# Mutants of a minibinder against a protein-tyrosine-phosphatase

The target is a protein-tyrosine-phosphatase from Gammaproteobacteria.

Target sequence: MFGLVKPAQPNLITSIPVPGSVGCMGLVGCPGTRVEQPGAPSRKFLGADVQEIQNWGANGVVCLVEPHELKMHKVEELPALVTSAGMWWKHLPIIDRDIPNQEFENVWAVEGERIRHALRIGERVIIHCYAGLGRTGMIAARILVEMGIDPERAIRIVRAENRRRIQTKSQANFVRSCFSLVGHT

Starting binder sequence: DKDKEVMKEFKKERSKIKTQKDAVKYAKEVLKKSPPVAWPAVGYFKTKFPPQGLSKETKEGFLEVLELNQ

Computed backbone of the complex, before any changes:
């Protein structure tokens, strides 16, 4: 018998702290993807969803959604809305249900440190993909590992609220292959 | 599993926690049951109270909950 778990709403933010800091990651689905009717996101909620992120206290937003997904879901205004609300915005796309590719890794060499620094100085950082699950959980766990948390513990932490955070075996194995950057300057 | 059960209870009970002192106490009880769930529990309470409202004792209590090596 398939038991149904109430689906997480795209705008519900799960707050995950980081080691040694008041900084916090907020895990959420893509702003503007709530729908009044099945099958099509309504842009009517895009502004409200950005407001919720601002009200949560976000200093910045890391978007893992690919450009074609943003276009498909009609949320291309998202970067402008985020920056107009006084938050920084970083676009680090990952193919849905996949792991980071080499282009992502080249960018992460710089942007990953900037994100970890923001967290270390106490900033609140939103991380989102489309559903706020696979890609979001993988990158949140990676950040925890890079900040010194054991990979298995990082996976358990991000999955504690929703077991669908980190959706594929490949994504979980990617987190297991990450290592701490504590003490590497 | 155990982490899922503790998370369900946390989600049900967290709105009943009204003070910073009780939040630290509750987060410590969550830690005893499930170390992974203690992380989002601390995250929730930190974001529930405005930054200028967190006492030094509360900040220290949350840091204690998040210690990695027991």
């Amino acid at each position: 018998m398939f038991g149904l778990v109430k689906p997480a709403q795209p705008n519900l933010i799960t707050s995950i702290p980081v080691p040694g800091s008041v900084g916090c990651m907020g895990l959420v689905g893509c702003p503007g993807t709530r729908v009044e009717q099945p099958g099509a996101p309504s842009r009517k909620f895009l502004g409200a969803d950005v407001q919720e992120i601002q009200n949560w206290g976000a200093n910045g937003v890391v978007c893992l959604v690919e450009p074609h997904e943003l276009k498909m879901h009609k949320v291309e205004e998202l970067p402008a809305l985020v920056t107009s609300a006084g938050m920084w915005w970083k676009h680090l796309p990952i193919i849905d249900r996949d792991i980071p590719n080499q282009e992502f890794e080249n960018v992460w060499a710089v942007e990953g440190e900037r994100i970890r620094h923001a967290l270390r100085i106490g900033e609140r950082v939103i991380i989102h993909c489309y559903a706020g699950l696979g890609r979001t959980g993988m990158i949140a766990a990676r950040i925890l590992v890079e900040m010194g948390i054991d990979p298995e513990r990082a996976i358990r932490i991000v999955r504690a609220e929703n077991r669908r955070r980190i959706q594929t075996k490949s994504q979980a194995n990617f987190v297991r292959s990450c290592f701490s950057l504590v003490g590497h300057t | 599993d155990k982490d899922k059960e503790v998370m369900k209870e946390f989600k049900k009970e967290r709105s009943k926690i009204k003070t910073q002192k009780d939040a630290v106490k509750y987060a410590k009880e969550v830690l005893k049951k499930s170390p992974p769930v203690a992380w989002p529990a601390v995250g929730y309470f930190k974001t529930k109270f405005p930054p200028q409202g967190l006492s030094k004792e509360t900040k220290e209590g949350f840091l204690e909950v998040l210690e990695l090596n027991q």

All structures and outcomes below are computational predictions, untested by experiment.

(1) The mutant with arginine in place of Trp39 is predicted to be a far weaker binder than the starting design, which is the initial baseline. Trp39, in binder helix 3, lies against target Pro17, Val18, Pro19, Ile149 and Ile157. The mutant cannot be placed reliably on the target, plausibly because this nonpolar patch offers nothing to offset a buried charge.

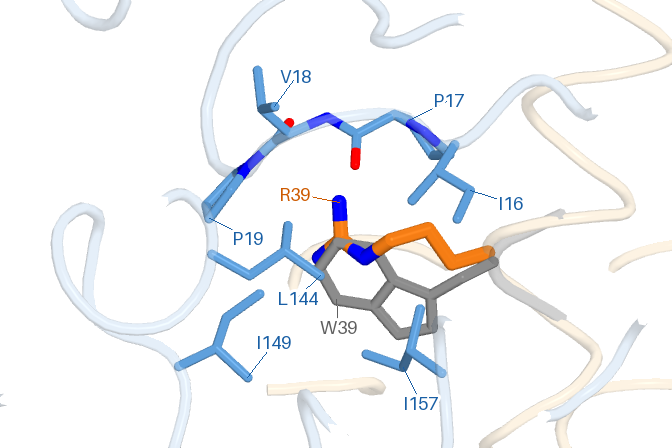
Arginine (orange) in place of binder Trp39 (gray), overlaid on the baseline pose, with target residues including Pro17, Val18 and Ile157 in blue. Throughout, dashed lines are the polar contacts of just the one model drawn; the text counts only contacts that most of the models share.

(2) The model estimates that glutamine in place of Trp39 greatly diminishes binding. No dependable binding mode emerges. Glutamine is neutral, so charge alone cannot explain the losses here; the missing aromatic surface is a likelier common cause.

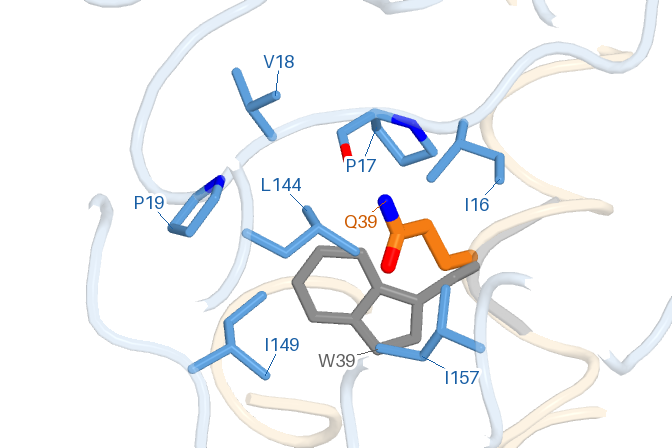
Glutamine in place of binder Trp39, overlaid on the baseline pose near target Pro19, Ile149 and Ile157.

(3) The mutant with leucine in place of Asp3 is expected to lose much of its affinity. Asp3, in binder helix 1, forms a salt bridge with target Arg156. Leucine cannot pair with that charge, and the mutant's placement is uncertain.

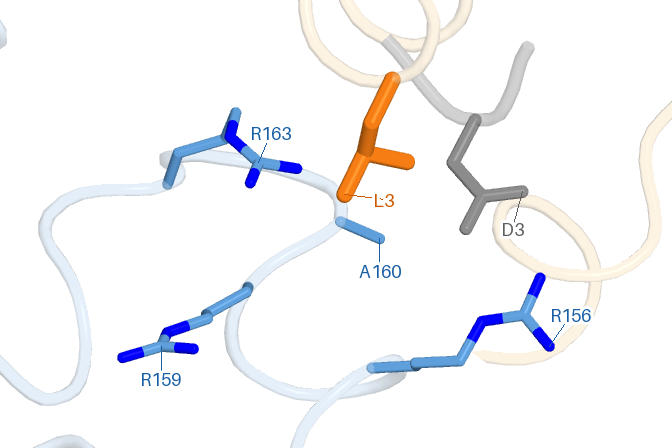
Leucine in place of binder Asp3, overlaid on the baseline pose near target Arg156, Arg159 and Arg163.

(4) With serine in place of Asp3, the binder should, by prediction, bind less tightly than the baseline. The complex is poorly defined, but the result suggests that a hydroxyl cannot stand in for the carboxylate facing target Arg156.

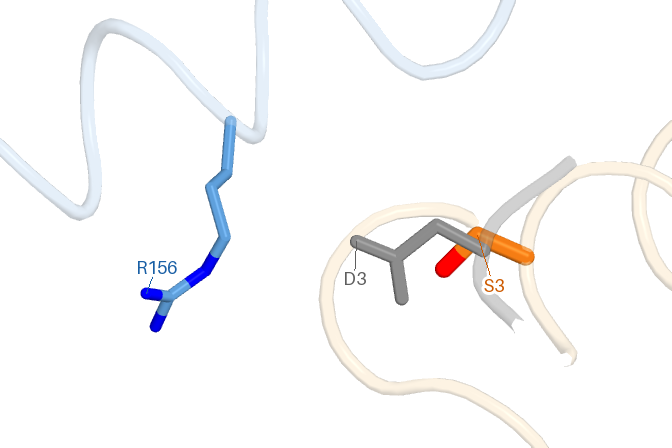
Serine in place of binder Asp3, with target Arg156.

(5) Compared with the baseline, the mutant with serine in place of Gly43 is modelled as much the weaker binder. Gly43, in binder helix 3, just grazes target Ser15, Pro17 and Cys24. The mutant has no well-defined pose, perhaps because the helix passes too close to admit a side chain.

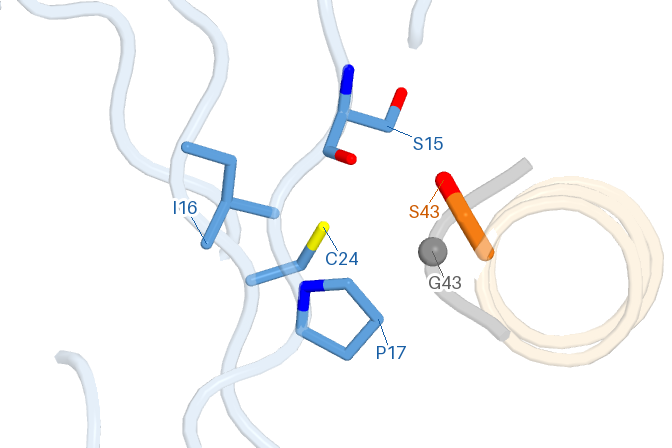
Serine in place of binder Gly43, with target Ser15, Pro17 and Cys24.

(6) Leucine in place of Trp39 sharply reduces computed binding. The model again finds no trustworthy arrangement. Hydrophobicity alone appears insufficient: the patch around target Pro17 and Ile157 probably needs the breadth of the indole ring.

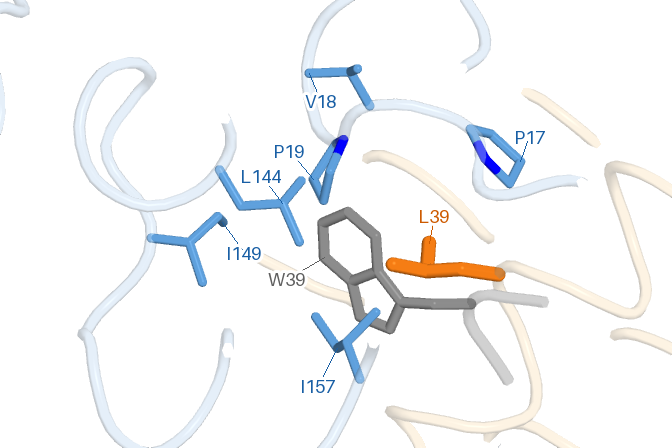
Leucine in place of binder Trp39, with target Pro17, Ile149 and Ile157.

(7) The mutant with tyrosine in place of Asp3 is predicted to suffer a large loss of affinity. Its position on the target is unresolved. Like leucine and serine, tyrosine lacks the negative charge that pairs with target Arg156, which may explain the loss.

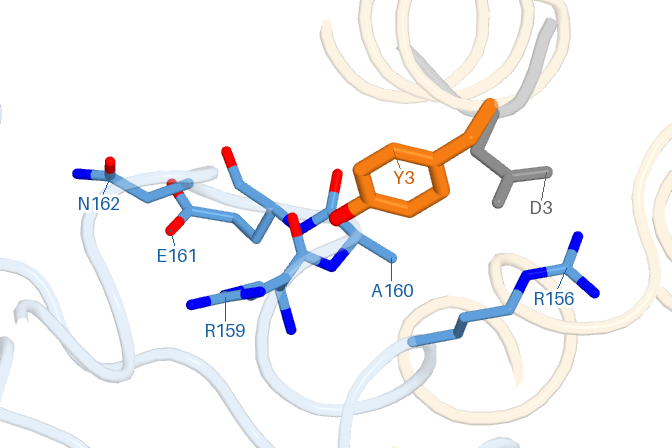
Tyrosine in place of binder Asp3, overlaid on the baseline pose near target Arg156, Arg159 and Ala160.

(8) With alanine in place of Asn69, the binder is expected to bind far more tightly than the baseline. Asn69, in binder helix 4, only brushes target Arg153, whereas Ala69 hydrogen-bonds to it through the backbone. Binder Pro36 gains packing against target Arg153, as does binder Leu63 against target Ser21. Binder Thr47 leaves target Trp56 and gains a hydrogen bond to target Arg124. Alanine favors helices more than asparagine does, so it may steady helix 4 and help seat the binder. This mutant becomes the baseline.

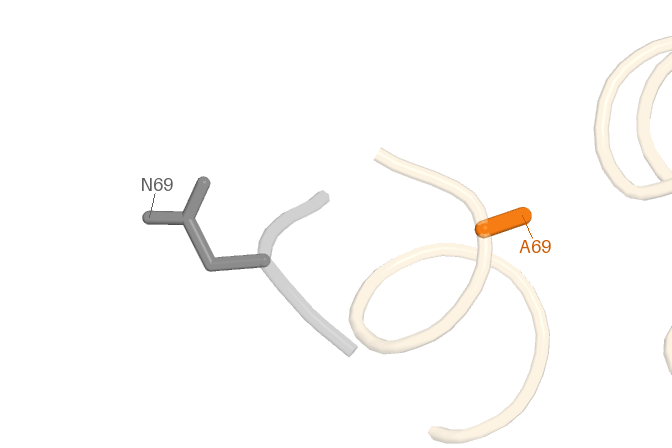
Alanine in place of binder Asn69, with the previous binder overlaid on the new pose and no target residue near enough to draw.

(9) Against the new baseline, the mutant with glutamate in place of Pro40 is predicted to be a far weaker binder. Pro40, in binder helix 3, lightly contacts target Ser15 and Ala160. A longer, charged side chain may fit poorly there, although the mutant's pose is too uncertain to show this.

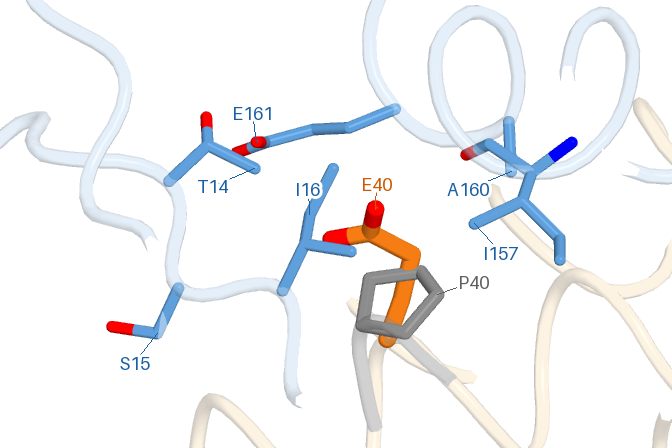
Glutamate in place of binder Pro40, overlaid on the baseline pose near target Ser15, Ala160 and Glu161.

(10) The model estimates that aspartate in place of Gly43 severely weakens binding. The glycine skims target Ser15 and Pro17, and the mutant adopts no reliable pose. Together with the serine result, this points to a lack of room.

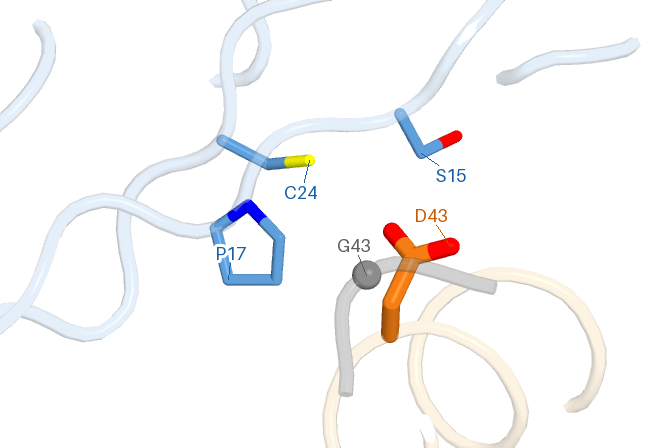
Aspartate in place of binder Gly43, with target Ser15, Pro17 and Cys24.

(11) The mutant with methionine in place of Val42 is expected to keep roughly the baseline's affinity. Val42, in binder helix 3, rests against target Pro17, whereas methionine makes only glancing contact. Close packing here seems dispensable, and the baseline retains valine.

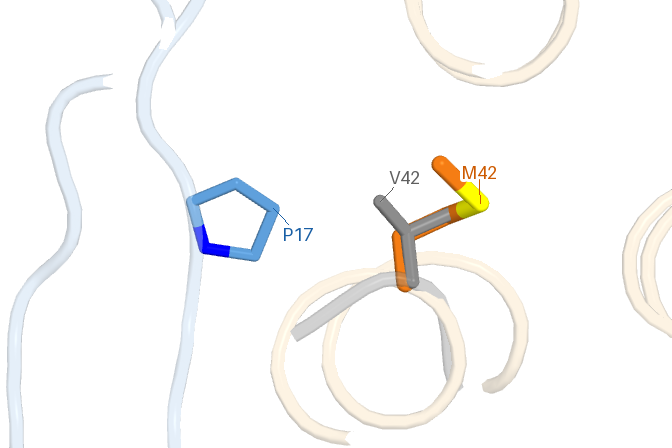
Methionine in place of binder Val42, with target Pro17.

(12) With asparagine in place of Asp3, the binder is predicted to bind far less tightly than the baseline. The salt bridge to target Arg156 disappears, and Asn3 finds no lasting partner. Binder Pro36 loses target Arg153 and Ile157, while binder Thr47 trades its hydrogen bond to target Arg124 for packing against target Trp56. Binder Pro40 gains packing with target Ala160, and the binder's Lys46 backbone bonds to target Arg124, evidently without compensating. Because asparagine nearly matches aspartate in shape, charge is probably what matters.

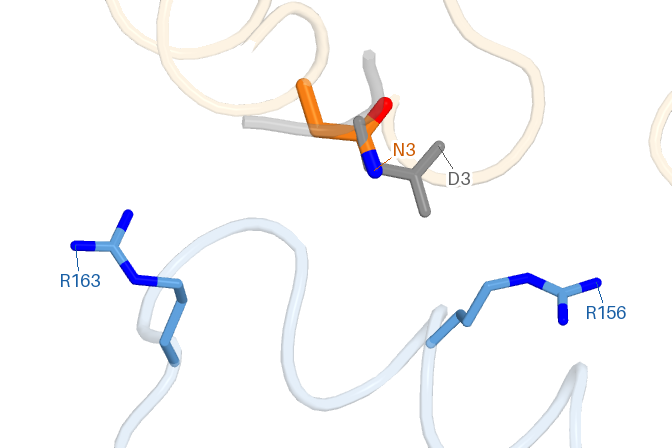
Asparagine in place of binder Asp3, with target Arg156 and Arg163.

(13) Relative to the baseline, the mutant with valine in place of Pro36 is modelled as the stronger binder. In binder helix 3, valine keeps proline's packing against target Arg156 and Ile157 but gives up target Arg153. Binder Lys46 gains a hydrogen bond to the backbone of target Val22, and binder Thr47 packs against target Trp56 and Arg124 instead of hydrogen-bonding to the latter. Valine may let the helix settle differently while preserving nonpolar contact. The mutation joins Ala69 in the baseline.

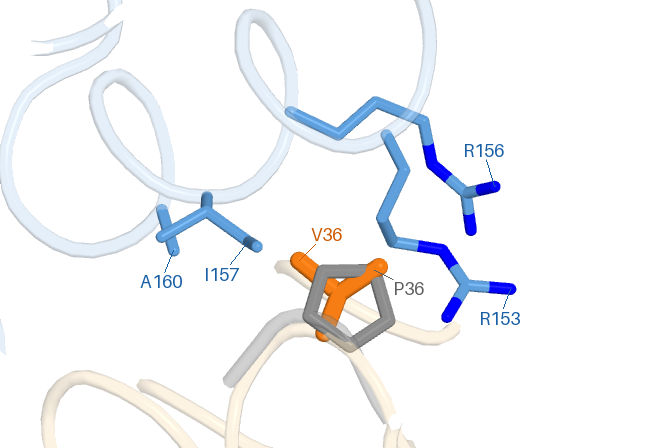
Valine in place of binder Pro36, with target Arg153, Arg156 and Ile157.

(14) Glutamine in place of Pro51 leaves computed binding about unchanged. Like the proline in binder helix 3, glutamine lies against target Arg124, and it adds hydrogen bonds to that residue and to the backbone of target Gly122. These may merely replace bonds to water. The baseline keeps proline.

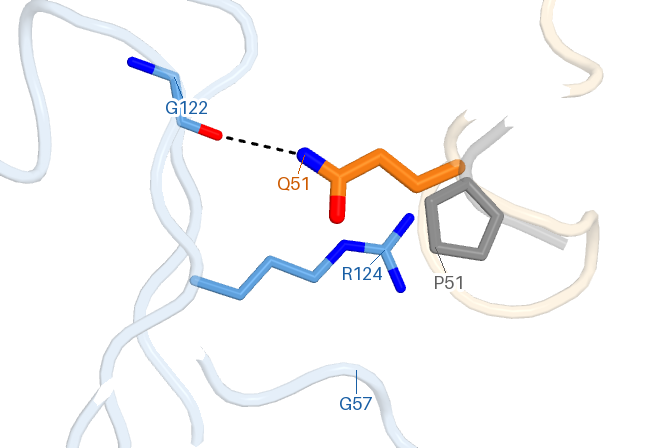
Glutamine in place of binder Pro51, with target Gly57, Gly122 and Arg124.

(15) The mutant with phenylalanine in place of Pro50 is predicted to gain affinity. Pro50, in binder helix 3, has no persistent target contact, whereas phenylalanine reaches target Gly57 and Arg124. An aromatic face plausibly suits the exposed glycine backbone and the arginine side chain. Binder Lys46 also gains packing against target Pro17, while binder Thr47 exchanges packing with target Trp56 and Arg124 for a hydrogen bond to that arginine. The mutation is carried forward.

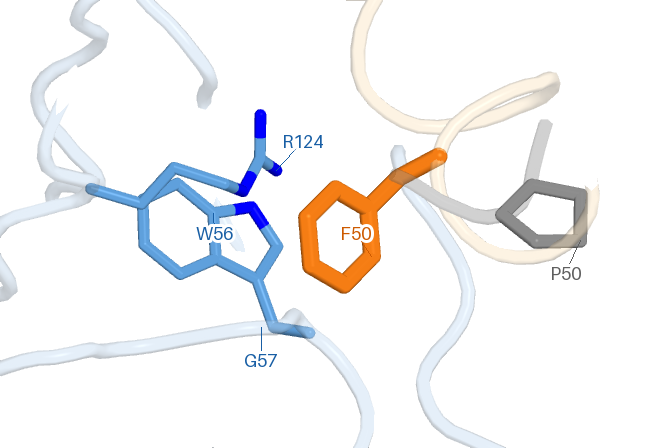
Phenylalanine in place of binder Pro50, with target Trp56, Gly57 and Arg124.

(16) With alanine in place of Leu66, the binder is expected to bind much less tightly than the baseline. Leu66, in binder helix 4, sits against target Pro17, and alanine makes no sustained contact. Packing is also lost between binder Val36 and target Ile157, and between binder Lys46 and target Pro17. A new hydrogen bond from binder Trp39 to the target's Pro17 backbone apparently cannot make up for this, and leucine is retained.

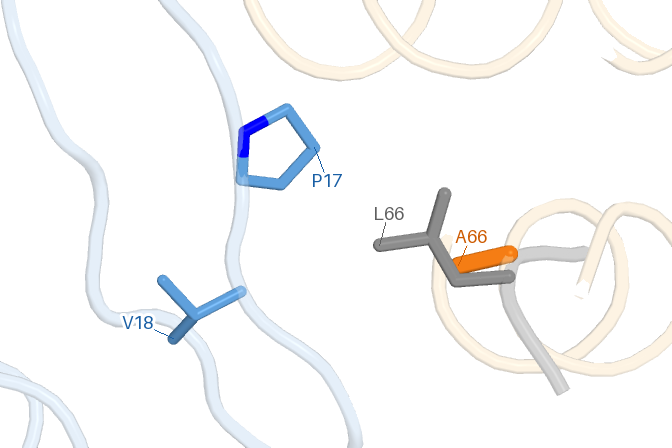
Alanine in place of binder Leu66, with target Pro17 and Val18.

The best design overall has valine in place of Pro36, phenylalanine in place of Pro50 and alanine in place of Asn69. It is predicted to bind far better than the starting design, through a confidently modelled interface.

Final binder sequence: DKDKEVMKEFKKERSKIKTQKDAVKYAKEVLKKSPVVAWPAVGYFKTKFFPQGLSKETKEGFLEVLELAQ

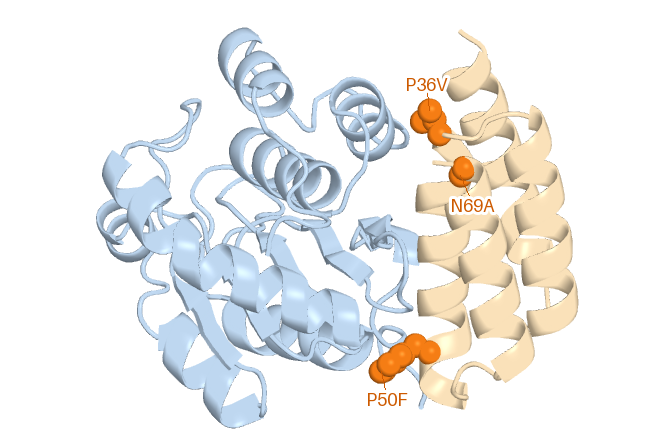
The final complex, with the target pale blue, the binder pale orange and the mutated side chains as orange spheres.

For this target, the predictions favor nonpolar cover around target Pro17. Binder position 39 is best served by tryptophan, which also reaches target Ile149 and Ile157, and position 66 by leucine rather than alanine; position 42 accepts valine or methionine. They also favor a negative charge at binder position 3, opposite target Arg156. Around these anchors, the preferred binder residues are Val36 against target Arg156 and Ile157, an aromatic Phe50 against target Gly57 and Arg124, and a small, helix-forming Ala69 whose backbone bonds to target Arg153.

On the binder, the predictions disfavor smaller or polar replacements for Trp39, neutral replacements for Asp3, glutamate at position 40, and even a small side chain such as serine at Gly43. Added hydrogen bonds, as with Gln51, do not necessarily improve predicted binding.